Target: Ferric hydroxamate uptake, from Enterobacterales.

Target sequence: MKFARAVFELEAKAAVNANINLTAAYSYTDAEYTEDTVFKGKRPAEVPRNMASLWADYTFHESALSGLTVGAGARYIGSTVSYYKNDTDTGKKNDSFNVAGYALMDATVKYDLARFGLPGSSVGINVNNLFDREYVSSCYSEYACYWGAGRQVIATGTFRF

Starting minibinder sequence: EKVELQFQLTRNDDPDPHAHDGGKKITWLATAILIPPDEPINDAAIRVARRIARTFFAVAYERIQ

Co-folded model of the target and the binder:
């Protein structure tokens, strides 16, 4: 089984000043089966056509908070299609349905330990899906859909010595 | 010339497919990774790094329970 994929990607980054960085990204993916007796010309399941993200962070340089970076962003995952079911009872062709897209918020905080004599070391927290939004990530059928991941909190310490 | 240690503690608050009232499946993962330098380091530094990693896992295990 083979499929063709055409991808368009755009990324824009801006260092607004010494403290603020912004990032925006967009991608468009057009995928379809090319060599399949049943699915030729159909979209593969779980592959969104549209994805976009925005990210902003702020780094403190010259205060008591020097070395602290806070960030927040949003990511959009566009709609996908479900897996194709076999039509065993009616003689109808295999079909699928649209699975709604979603947008999630993320946040970070990170502290560079260089001011405490540990250059290259840091501690931080990343929160994915900050607001614990419920969404469906994929569907096998109308009766079998799977929840997407909920909120994830990752605490990280990196120590160079 | 320097050793790098990375520690992570992750909490996942996933939807529970068997809960009808929005209950969550909560899981934890603790990891530690030793990243050696590009050049060899002495055995004493490696032993210190291993001891620090063992201490982290012991503390993380207590937190997860």
């Amino acid at each position: 089984m083979k499929f063709a994929r055409a991808v368009f990607e755009l990324e824009a980054k801006a260092a607004v000043n010494a403290n603020i960085n912004l990032t925006a990204a967009y991608s468009y993916t057009d995928a379809e089966y090319t060599e399949d007796t049943v699915f030729k010309g159909k979209r593969p399941a779980e592959v969104p056509r549209n994805m976009a993200s925005l990210w902003a962070d702020y780094t403190f340089h010259e205060s008591a908070l020097s070395g602290l970076t806070v960030g927040a962003g949003a990511r959009y995952i566009g709609s996908t299609v479900s897996y194709y079911k076999n039509d065993t009872d009616t003689g109808k062709k295999n079909d699928s349905f649209n699975v709604a897209g979603y947008a999630l918020m993320d946040a970070t905080v990170k502290y560079d330990l260089a001011r405490f004599g540990l250059p290259g070391s840091s501690v931080g927290i990343n929160v994915n899906n900050l607001f614990d939004r419920e969404y469906v990530s994929s569907c096998y059928s109308e009766y079998a859909c799977y929840w997407g991941a909920g909120r994830q909190v990752i605490a990280t310490g990196t120590f160079r010595f | 010339e320097k050793v790098e240690l990375q520690f992570q503690l992750t909490r996942n608050d996933d939807p529970d497919p068997h809960a009808h009232d929005g209950g969550k499946k909560i899981t934890w993962l603790a990891t530690a990774i030793l990243i050696p330098p590009d050049e060899p380091i002495n055995d004493a530094a490696i032993r210190v790094a291993r001891r620090i990693a063992r201490t982290f896992f012991a503390v993380a295990y207590e937190r997860i329970q």

All structures and binding outcomes described here are predictions from a model of the interface, and none has been measured.

## Design 1: K2F+L9M

K2F+L9M comes out behind the starting sequence in the prediction, so the start remains the baseline. Both positions lie on the binder's first strand, where K2 rests against target R160 and F161, and L9 forms a backbone hydrogen bond with target A155. The model cannot place the variant reliably, leaving the new contacts and each mutation's share of the loss unknown.

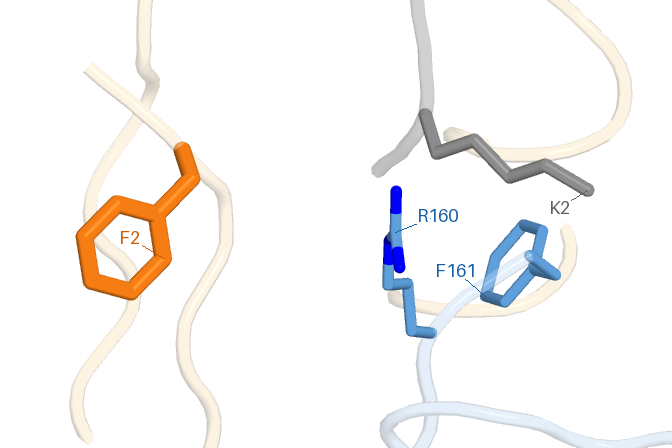
K2F overlaid on the earlier pose, with the old side chain in gray, the new one in orange, and target R160 and F161 in blue. Here and below, any dashes link polar atoms that lie close in one sampled model; some don't hold up in repeat predictions, and the text doesn't count them.

## Design 2: E4V+K24Q

By the model, E4V+K24Q is less likely to bind than the baseline. Binder E4 lies against target T158, while K24, on the second strand, forms salt bridges with target D132 and E134. Neutral glutamine cannot preserve that charge pairing, which may contribute, but the variant's pose is uncertain and the mutations are not separated.

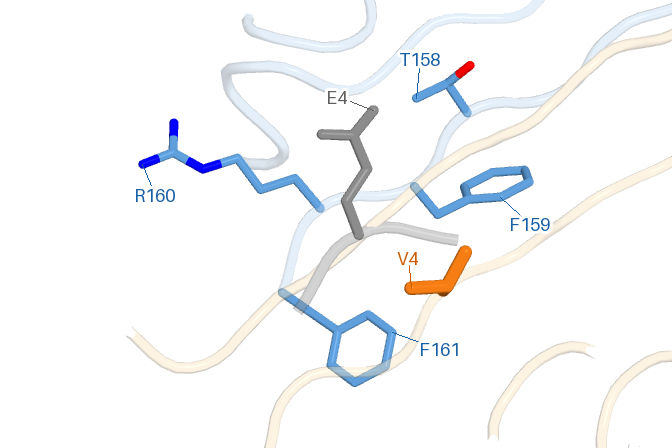
E4V overlaid on the earlier pose, beside target T158, F159, R160 and F161.

## Design 3: D13E+V48K

D13E+V48K comes out ahead in the prediction and becomes the baseline. On the first strand, E13 keeps the backbone hydrogen bond and salt bridge that aspartate makes with target R151. Its longer side chain also packs against that arginine, although it sits near the like charge of target D132.

In the binder's helix, V48 has no consistent target contact, whereas K48 lies against target F161, plausibly through its aliphatic stem. Binder I52 now meets F161 too. Added packing at either site could explain the gain.

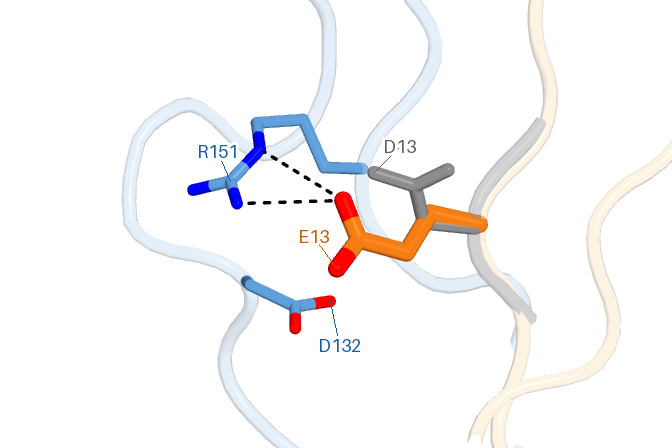
D13E with target D132 and R151.

## Design 4: E1P+R63I

With E1P+R63I, the design is far more likely to bind, by the model, and both mutations enter the baseline. The binder's N-terminal residue makes no lasting target contact as either glutamate or proline. In the helix, R63 has no regular partner and I63 only grazes target I125, while binder Q6 loses a hydrogen bond to target T158. Isoleucine may suit its nonpolar neighbor better than arginine does, but these contacts do not explain so large a gain.

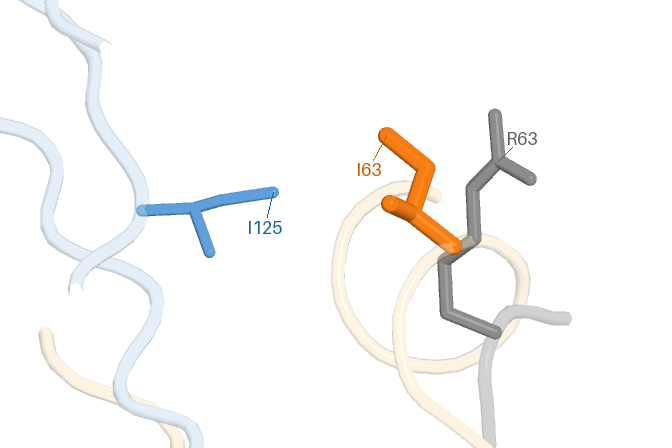
R63I near target I125, with the old binder overlaid on the new pose.

## Design 5: Q6Y+F7N

The prediction puts Q6Y+F7N far behind the baseline. On the first strand, Q6 only brushes target T156, G157 and T158, while F7 pairs its backbone with target G157 and packs against F159. A small polar asparagine would probably give up that hydrophobic packing. No dependable pose emerges, however, and the bulkier Y6 may also contribute.

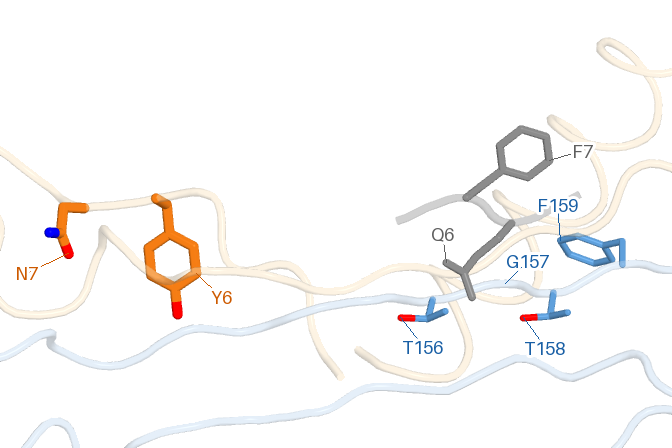
Q6Y+F7N overlaid on the earlier pose, with target T156, G157, T158 and F159.

## Design 6: V3M+E4W

V3M+E4W is far less likely to bind, according to the model. Like valine, binder M3 hydrogen-bonds to the backbone of target F161 and packs against that residue. W4 touches target G120, T158 and R160 but gives up the salt bridge between E4 and R160.

Elsewhere, binder K2 gains contact with target R160 and Q6 regains its hydrogen bond to target T158, while the helix residues K48 and I52 lose target F161. The new contacts apparently do not make up for the lost charge pair and helix packing.

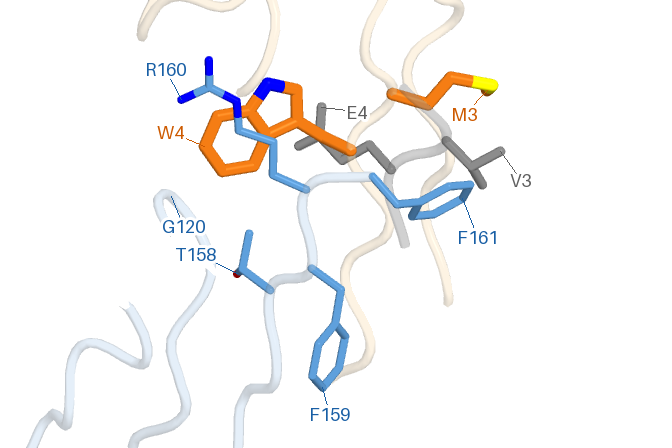
V3M+E4W with target G120, T158, F159, R160 and F161.

## Design 7: V3W

The single mutation V3W falls behind the baseline in the prediction. Tryptophan retains both the backbone hydrogen bond and the packing with target F161, so the larger ring gains no new partner. Farther along the strand, binder Q8 loses its hydrogen bond to target T156. The extra bulk may disturb the strand's fit, but the contacts offer no clear explanation.

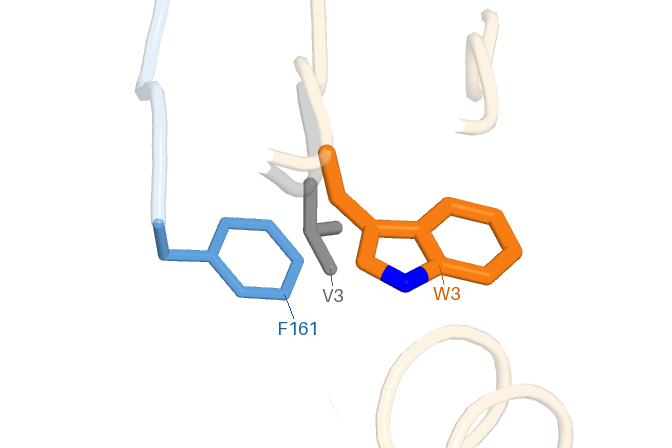
V3W beside target F161.

## Design 8: Q6N+E13H

Q6N+E13H comes out far behind in the prediction. Binder N6 loses glutamine's light contact with target T156 through T158, and H13 keeps neither the salt bridge nor the backbone hydrogen bond with target R151. Binder K2 also separates from target F161, and E4 loses its salt bridge to target R160. Removing the negative charge opposite R151 is a plausible cause, though Q6N cannot be excluded.

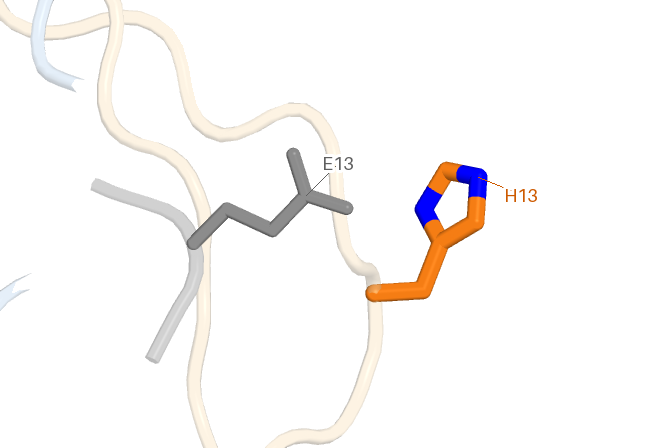
E13H, with the old binder overlaid on the new pose.

## Design 9: I64L

I64L is about level with the baseline in the prediction and is not carried forward. Near the end of the binder's helix, I64 lies against target V153, and leucine reaches both V153 and A155. The two side chains are similar in size and hydrophobicity, so this patch seems to accept either, with no evident benefit from the added contact.

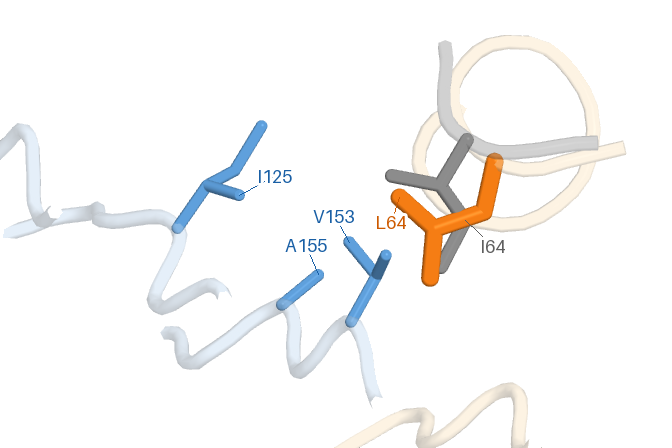
I64L with target I125, V153 and A155.

## Design 10: K24R+A60R

By the model, K24R+A60R makes binding far less likely. In the baseline, K24 forms a salt bridge with target D132, and the helix residue A60 lightly touches target A155. R24 conserves the positive charge, whereas R60 puts a long, charged side chain at a small nonpolar contact. A60R is thus the likelier cause on chemical grounds, but it is not tested alone and the variant has no reliable pose.

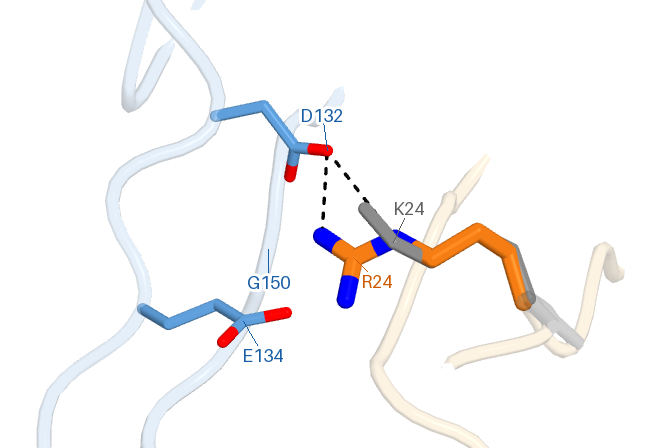
K24R with target D132, E134 and G150.

## Design 11: F56R

F56R lands far behind the baseline in the prediction. From the binder's helix, F56 covers target A155, T156, G157 and F159, whereas arginine holds no stable contact. Binder K48 and I52 also lose target F161, although Q6 gains a hydrogen bond to target T158. The phenyl ring probably seats the helix on this largely nonpolar surface, where a buried charge would be costly.

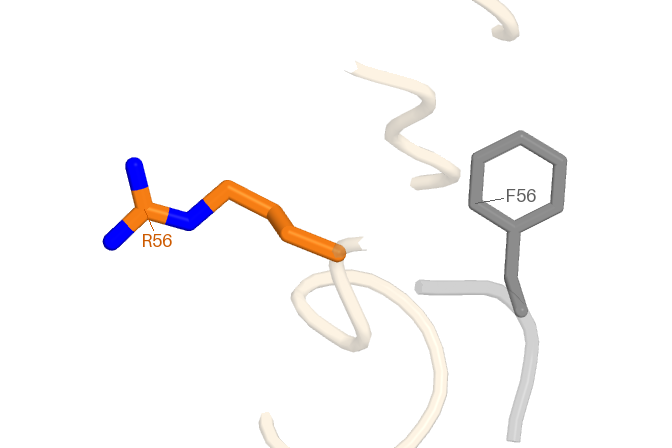
F56R, with the previous binder superimposed on the new pose.

## Design 12: R11P+D14N

The R11P+D14N design is far less likely to bind, by the model. On the baseline's first strand, R11 pairs backbone to backbone with target V153, and D14 hydrogen-bonds to the backbone of target G150. Proline lacks an amide hydrogen and fits poorly in a paired strand, so it may break this arrangement. The variant cannot be placed with confidence, and the role of D14N is unresolved.

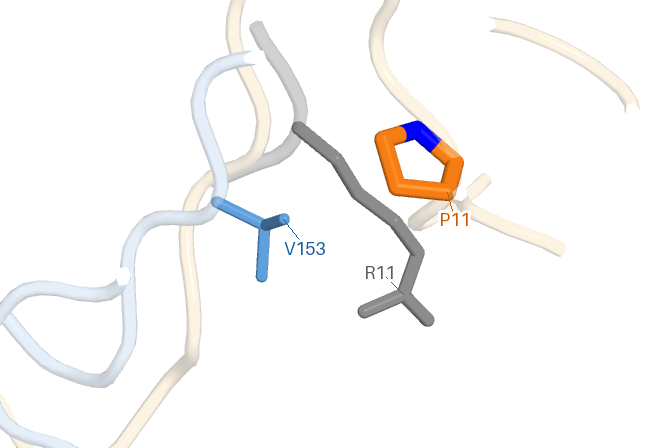
R11P overlaid on the earlier pose, next to target V153.

## Design 13: L9V+F56W

In the prediction, L9V+F56W comes out behind. Binder V9 preserves leucine's backbone hydrogen bond with target A155, but W56 loses phenylalanine's packing across target A155, T156, G157 and F159. Together with F56R, this suggests that the site depends on shape as well as hydrophobicity, although L9V may share in the loss.

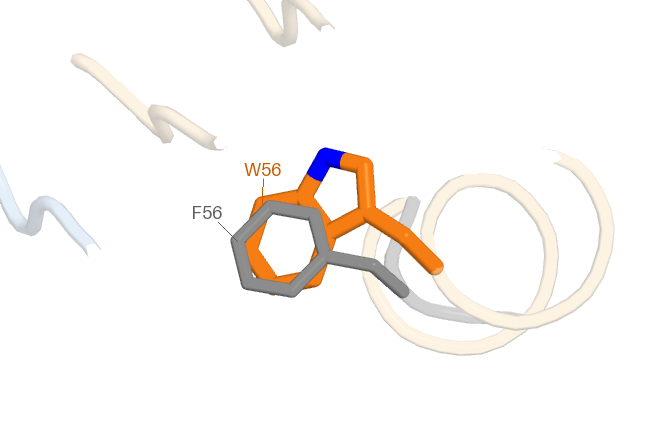
F56W, with the old binder overlaid on the new pose.

## Design 14: E13K

E13K leaves the design far less likely to bind, by the model. Binder E13 holds target R151 through a salt bridge and a backbone hydrogen bond, whereas K13 has no persistent contact and the binder adopts a different pose. Lysine might seem a good match for nearby target D132, but it would also face the positive R151. The aspartate, glutamate, histidine and lysine variants together suggest that pairing with R151 matters more.

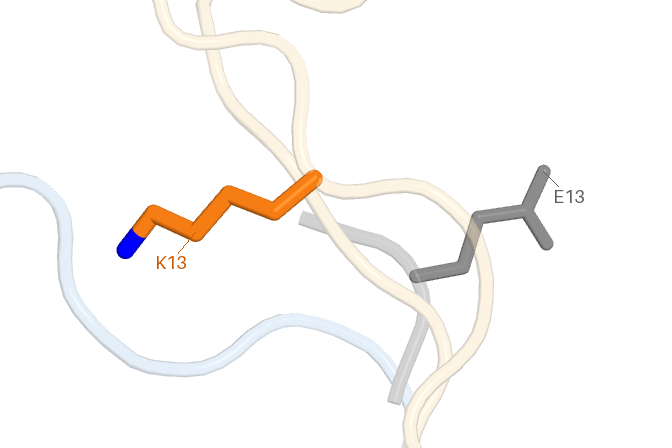
E13K, with the previous binder superimposed on the new pose.

## Design 15: R11E+K48H

The prediction places R11E+K48H far behind the baseline. Binder R11 shares a backbone hydrogen bond with target V153, and K48 rests on target F161. Glutamate could in principle keep that bond but reverses the charge, while histidine lacks lysine's long, flexible stem. Without a trustworthy pose for the variant, the cause remains open.

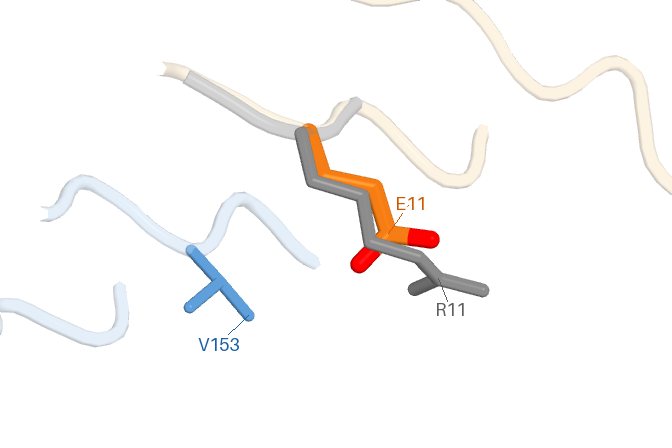
R11E beside target V153.

## Design 16: F7L

F7L comes out ahead in the prediction and becomes the baseline. Binder L7 keeps phenylalanine's backbone hydrogen bond with target G157 and its packing against F159, so an aromatic ring appears unnecessary here. Binder Q8 loses both its hydrogen bond and its packing with target T156, which suggests that these are dispensable. Leucine may fit more comfortably, but the contacts do not account for the gain.

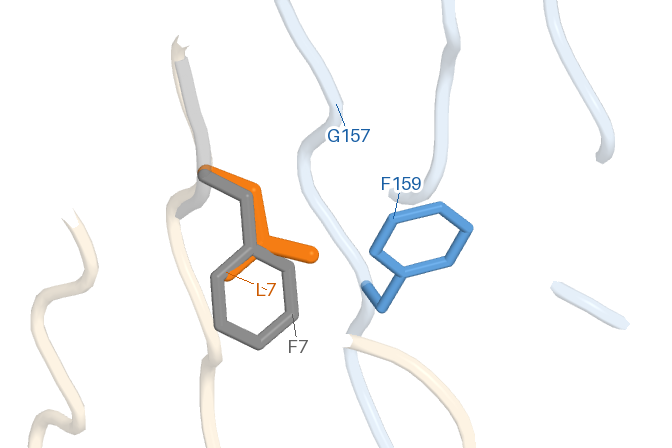
F7L with target G157 and F159.

## Final design and interface preferences

The best design carries E1P+F7L+D13E+V48K+R63I. By the model, it is far more likely to bind than the start, and its interface is predicted with confidence.

Final sequence: PKVELQLQLTRNEDPDPHAHDGGKKITWLATAILIPPDEPINDAAIRKARRIARTFFAVAYEIIQ

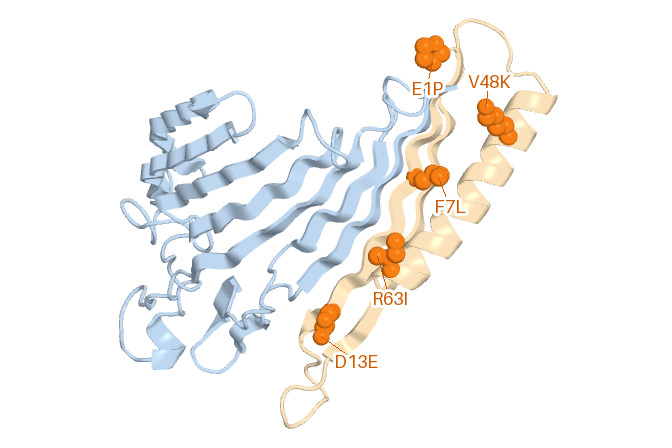
The final complex, with the target in pale blue, the binder in pale orange, and side chains that differ from the start as orange spheres.

The predictions favor a binder strand that pairs along target R151 to F161, with backbone hydrogen bonds from binder positions 3, 5, 7, 9, 11 and 13. Moderately sized hydrophobic side chains do best at positions 3 and 7, with valine against target F161 and leucine against F159. The favored design also matches the target's charges: binder E4 with R160, E13 with R151, and K24 with D132 and E134.

The binder's helix supplies further packing. Phenylalanine is favored at position 56, K48 and I52 lie against target F161, and either isoleucine or leucine serves at position 64. Binder P1 and I63 are favored as a pair, as are E13 and K48, with the individual shares of those gains unknown.

The clearest things to avoid, by the model, are a positive charge at binder position 13, arginine at 56 and tryptophan at 3. Designs with paired mutations also argue, less directly, against proline within the pairing strand, a polar residue at 7, tryptophan at 56, a large charged residue at 60, and removal of the charges at 4 and 24.